Q: An arginine on one strand of the target, a bacterial DUF5615 domain-containing protein, meets charged and aromatic side chains of a 93-residue minibinder. How do the two chains fit together?

Target: MRFLANENVPAAVVDRLRELGHDVAWIRVENPGWPDRKILQRAVTEDRILITFDKDFGALAFHAGLPASSGIILLRLNASSPEELATRVAAALESSITWAGCFAVVEDDRIRVRPLPGPRA

Starting binder: NNPPPPIIIIQAGKPTSGSTTYEVYPVPIMAEIGGRMVPAMLFVILSDKDTIEEIKELLRKIEEHMALNPDNKRLKEVYEEVKKELKKKEAQQ

Predicted complex (target, then binder):
Amino acid sequence: MRFLANENVPAAVVDRLRELGHDVAWIRVENPGWPDRKILQRAVTEDRILITFDKDFGALAFHAGLPASSGIILLRLNASSPEELATRVAAALESSITWAGCFAVVEDDRIRVRPLPGPRA
Amino acid sequence: NNPPPPIIIIQAGKPTSGSTTYEVYPVPIMAEIGGRMVPAMLFVILSDKDTIEEIKELLRKIEEHMALNPDNKRLKEVYEEVKKELKKKEAQQ
């Protein structure tokens, strides 16, 4: 899969996903300090699922009406280390969940998946 | 370095595209793999589009894991959540 990791996503997560064969771009390296709107625009333009801890991306997609057709994964995990977080994220991605086009909230006890507003092609 | 636990996925029905909302319940369990009981992660998937019959089949699959995990309180909690969804669907008929 193709991902865009937001700035605060730890290196352990990015490295684990790349080891599994995913194409991961990382805002910390490529676009440090970008505002949320530019980050979301890049994710949509490059067809990358955005991985973030920042709930404000949900507000941009659902309430402000910004395009988010590639998908968003919001992390709400209470991991004790970046390595545990990486393990939890990698395990979630091996599920049969359709991540593209969805807003998914990854919590300790469940993953809640909602469709994003459809593309306006 | 410990390998990650194996993942077992059970679901009532296949989520349909586009408009389906669903929840995934990760449950640490003990599973029999290669003749050994090892830690695994069970993913129980429940969709707003699942039929009554599909939810009943999901409950039977959870019961099979509960038989191997009789003291697992989290698995029992997820079973009860799925039963609540079945009751909700039956009330909507």

A: All structures and outcomes here are computed predictions, not measurements. That arginine, R110, forms a salt bridge with binder E23 and lies against Y25 and P26. The binder's second strand pairs with the target's through backbone hydrogen bonds, Y22 to target V113 and V24 to target I111. Binder I7, I9 and F43 cover the target between A91 and S95. Each trial alters the best design so far, called the template.

Q: What comes of the replacements Q11→E and T16→S?

A: The modelled interaction gets stronger, and both enter the template. On the first strand, Q11 only grazes target S96, whereas E11 hydrogen-bonds to its side chain and backbone, as suits a carboxylate. Loop position 16 has no steady contact either way, so E11 is the likelier cause, though packing also changes elsewhere.

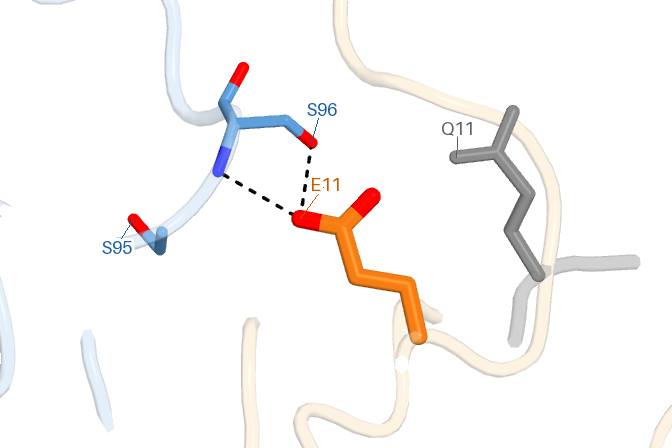
Q11→E beside target S95 and S96, with the old side chain gray, the new one orange and target residues blue. These views use one predicted model apiece and draw its polar contacts as dashes; a bond that most other predictions lack is treated as absent in the text.

Q: And S16→Y?

A: It gives a better predicted binder and is kept. Tyrosine just reaches target T98, where serine makes no lasting contact, but so light a touch hardly explains the gain.

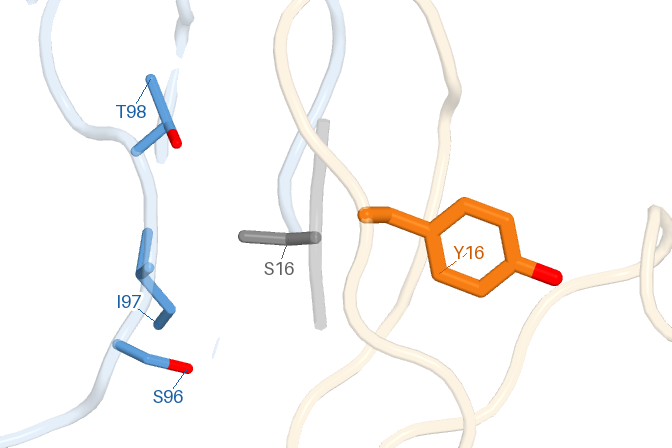
S16→Y near target S96, I97 and T98.

Q: What about Y16→S with E23→N?

A: This is a far poorer predicted binder, with no reliable placement on the target. Besides undoing the previous gain, it removes the charge that pairs binder E23 with target R110, which probably adds to the loss.

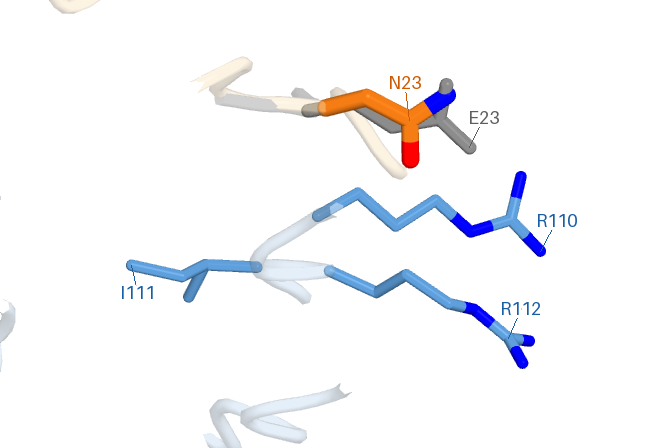
E23→N with target R110, I111 and R112.

Q: How do G18→E and K84→E fare?

A: The modelled interaction gets much weaker. Loop residue G18 skims target T98, C102 and P115, while E18 forms a salt bridge with target R120. Binder position 84, on the second helix, has no steady target contact. The loop may need glycine's flexibility more than a new charge pair, but neither replacement is tested alone.

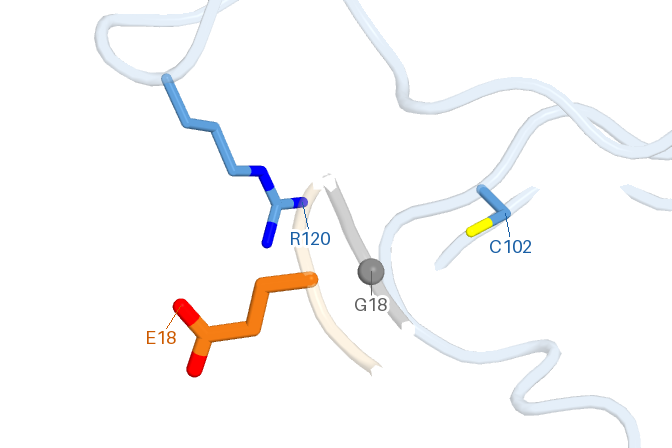
G18→E with target C102 and R120.

Q: What does H65→F do?

A: It makes a far poorer predicted binder, whose pose is uncertain. H65, on the binder's first helix, has no lasting target contact, so the interface offers no explanation.

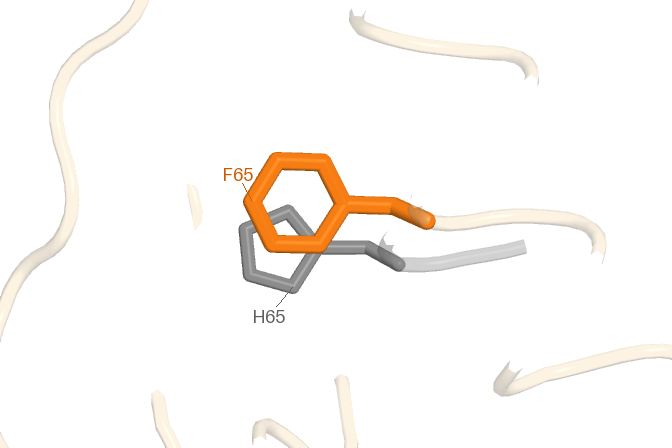
H65→F, with no target residue near enough to draw.

Q: Suppose P4→N, P26→K and F43→L come together?

A: The modelled interaction becomes far weaker, and no dependable pose emerges. In the template, loop residue P4 has no steady contact, P26 brushes target D109 and R110, and third-strand F43 rests on target S95. Lysine near R110 might be repelled, and leucine might leave a gap, but their effects cannot be separated.

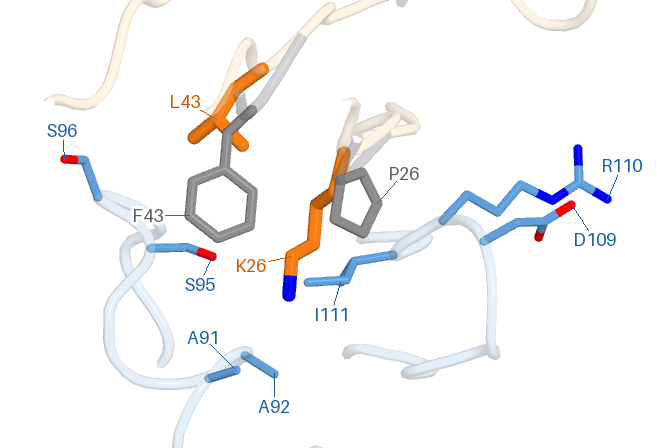
P26→K and F43→L, with target residues including S95, D109 and R110.

Q: What follows from I9→L, Y25→F and P26→I?

A: A far better predicted binder, which becomes the template. Proline has no backbone NH to donate; I26 has one, forms a backbone hydrogen bond with target D109, and nestles against D109, R110 and I111. This longer strand pairing plausibly drives the gain, though the other replacements may share in it. L9 shifts from target E94 to S95, and F25 loosens against R110. Binder Y16 and Y22 also gain hydrogen bonds to target T98.

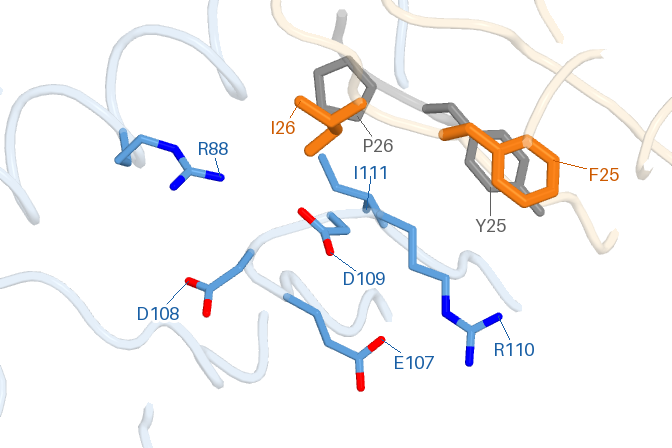
P26→I and Y25→F near target D109, R110 and I111.

Q: And G18→E, I26→P and D50→A?

A: The modelled interaction gets much weaker. Proline gives up the backbone bond to target D109, the pose shifts, and binder E11 loses its bonds to target S96. E18 only grazes target P115, and binder loop position 50 has no steady contact. This fits a role for strand pairing, although G18→E also appears in an earlier loss.

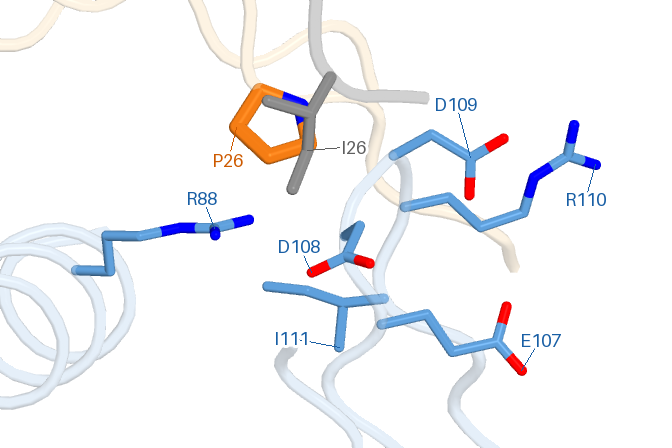
I26→P near target D109, R110 and I111.

Q: How does I45→N turn out?

A: The design is a better predicted binder, so N45 joins the template. Both side chains at this third-strand position only brush target S96, and binder E23 loses its packing against target R110. The contacts do not account for the improvement.

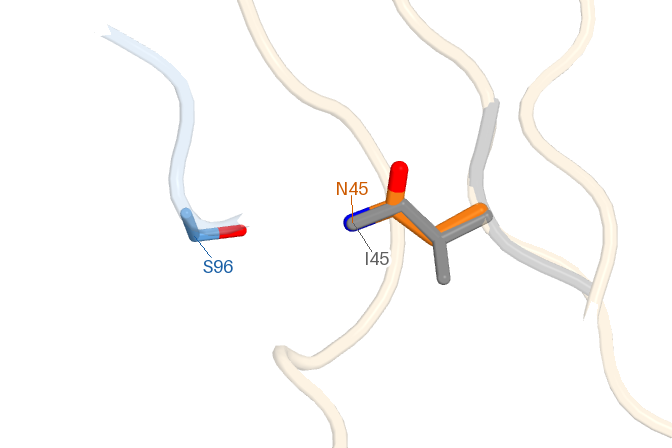
I45→N beside target S96.

Q: What of I7→Y, Y16→T and M41→Y?

A: Together they make a much poorer predicted binder. Loop residue I7 lies across T87, R88 and A91 of the target helix; tyrosine keeps only A91 of these and adds a hydrogen bond to E94. On the third strand, Y41 loses methionine's contact with target R88. T16 gains contacts at target I97 and T98, so lost helix packing seems the likelier problem.

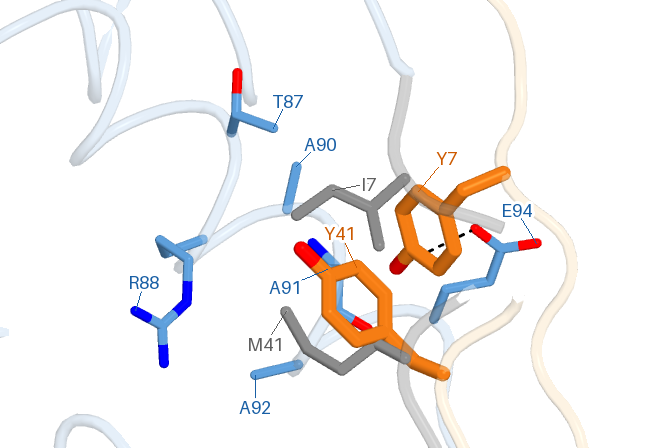
I7→Y and M41→Y near target T87, R88, A91 and E94.

Q: What happens with E11→Q, Y22→Q and I26→L?

A: The modelled interaction gets far weaker. Q11 still bonds to the side chain of target S96, but not its backbone. Q22 retains strand pairing but loses the bond to target T98 and the packing on V113. L26 reproduces isoleucine's contacts, which points toward the other two replacements without clearing it.

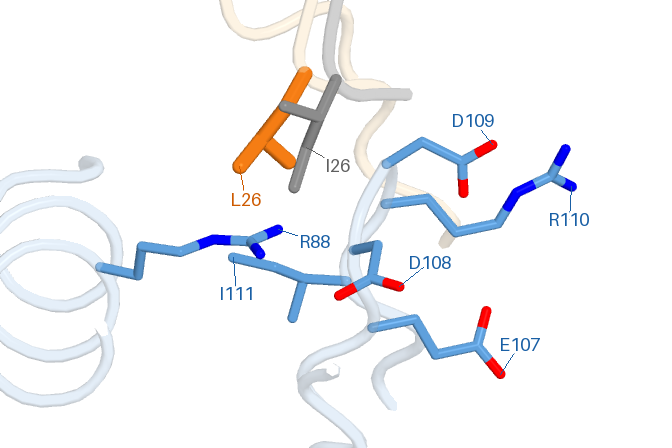
I26→L near target D109, R110 and I111.

Q: And a trial of I7→T, Y16→F and E23→R?

A: It yields a far poorer predicted binder. The smaller T7 scarcely reaches the target helix, and F16 lacks the hydrogen bond to target T98. R23 trades salt bridges with target R110 and R112 for a positive charge beside them. Any of these could contribute.

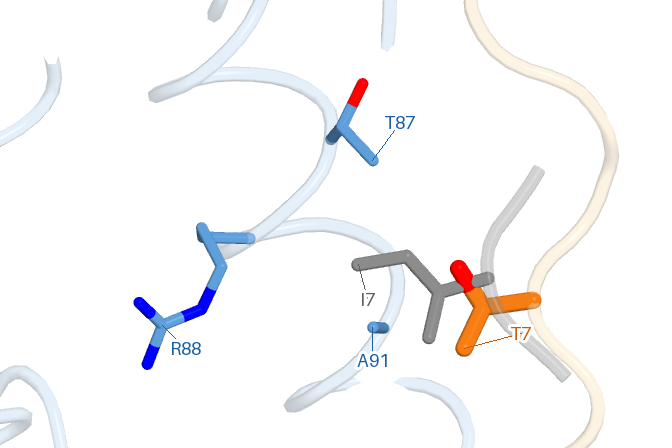
I7→T with target T87, R88 and A91.

Q: What does Y22→M do?

A: The modelled interaction gets weaker. Methionine keeps the backbone pairing with target V113, but loses the packing there and the hydrogen bond to the backbone of T98. Binder Y16 settles against target I97, T98 and C102, perhaps compensating in part.

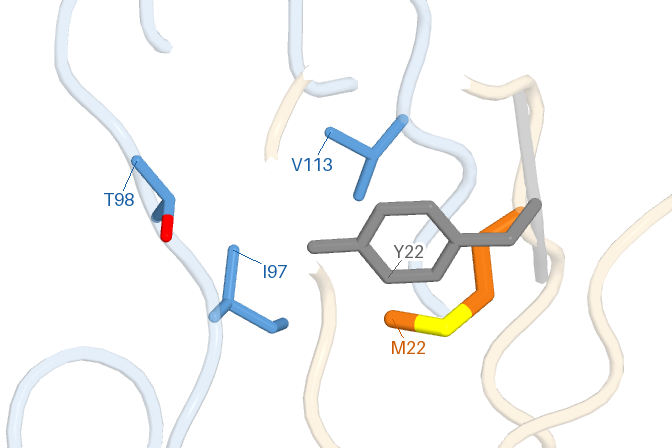
Y22→M with target I97, T98 and V113.

Q: How about L9→R with Y22→L?

A: That is a much poorer predicted binder. L22 still lies against target V113, but its side chain cannot hydrogen-bond to T98. R9 adds a bond to the backbone of target E94, and binder E81 gains a salt bridge with target R110, while binder I7 and F43 lose packing. The new polar contacts apparently cannot cover the losses.

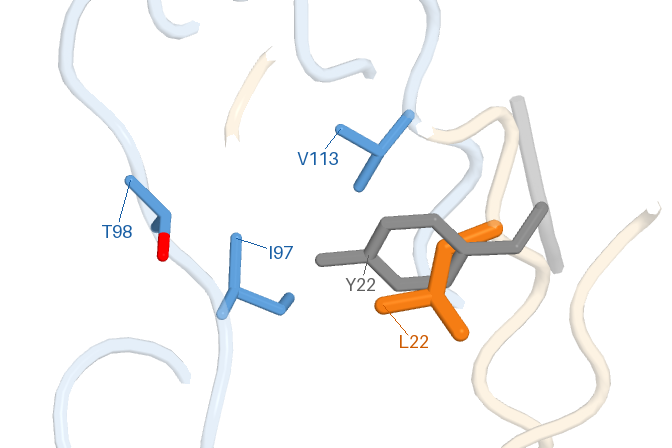
Y22→L with target I97, T98 and V113.

Q: And Y22→F?

A: The modelled interaction becomes far weaker. Only the hydroxyl is removed: contacts with target V113 remain, while the bond to the T98 backbone disappears. Every replacement of Y22 loses this bond, suggesting that it matters, though that alone does not explain why methionine costs less.

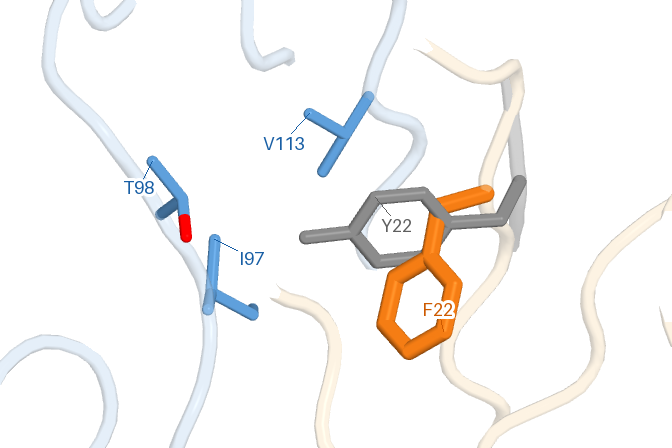
Y22→F with target I97, T98 and V113.

Q: Where do V24→Y, I26→N and F43→H lead?

A: To a far poorer predicted binder, with no trustworthy pose. In the template, binder V24 rests on target I97, I26 on target D109, R110 and I111, and F43 on target A92, S95 and I111. Tyrosine may be too bulky for valine's place, and asparagine and histidine too polar for this largely nonpolar patch, but no single replacement can be blamed.

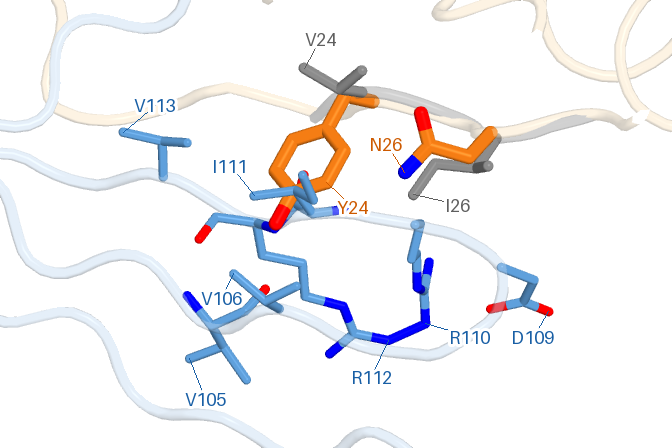
V24→Y and I26→N laid onto the template's pose, with target residues including D109, R110, I111 and V113.

Q: What comes of S17→T, S19→G and T20→D?

A: A poorer predicted binder. Within this loop, position 17 loses a faint contact with target T98, while 19 and 20 stay loosely near target P115. The cost may be indirect, since binder Y16 and Y22 lose their bonds to T98, and T21 leaves target R114.

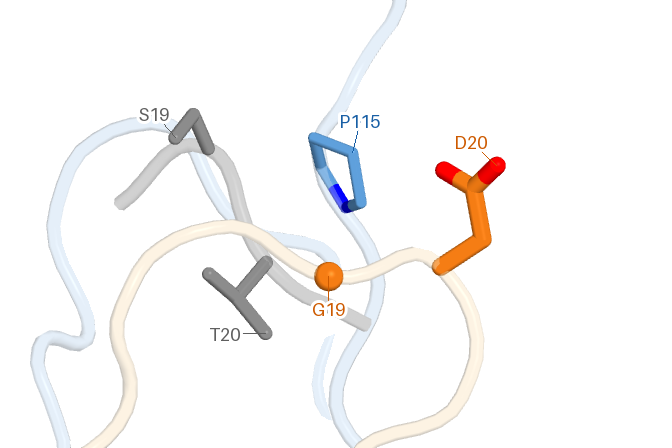
T20→D and S19→G near target P115, with the old binder laid onto the new pose.

Q: Which design is best overall?

A: The template as it stands after I45→N, a far better predicted binder than the start, with a confidently modelled interface. It carries I9→L, Q11→E, T16→Y (by way of serine), Y25→F, P26→I and I45→N.

Final binder: NNPPPPIILIEAGKPYSGSTTYEVFIVPIMAEIGGRMVPAMLFVNLSDKDTIEEIKELLRKIEEHMALNPDNKRLKEVYEEVKKELKKKEAQQ

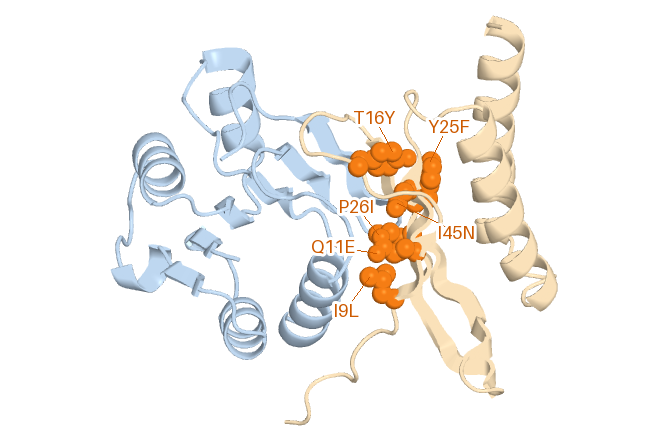
The final complex, with the target pale blue, the binder pale orange and side chains that differ from the start as orange spheres.

Q: What does this target want from a binder?

A: The predictions favor a strand that pairs with target V113, I111 and D109 through the backbone of binder positions 22, 24 and 26. Along it, they favor tyrosine at 22, whose hydroxyl reaches the backbone of target T98, glutamate at 23 facing target R110 and R112, and branched nonpolar side chains at 24 and 26. Binder I7, L9, M41 and F43 supply nonpolar packing along the target helix and just beyond it, while E11 and Y16 hydrogen-bond to the target loop at S96 and T98. Asparagine at 45 and histidine at 65 are also preferred, for reasons the contacts do not reveal.

The clearest thing to avoid is losing the tyrosine at 22. Trials with several replacements also argue, less directly, against proline at 26, a neutral or positive residue at 23, glutamate in place of G18, and bulkier or more polar side chains at the nonpolar contacts.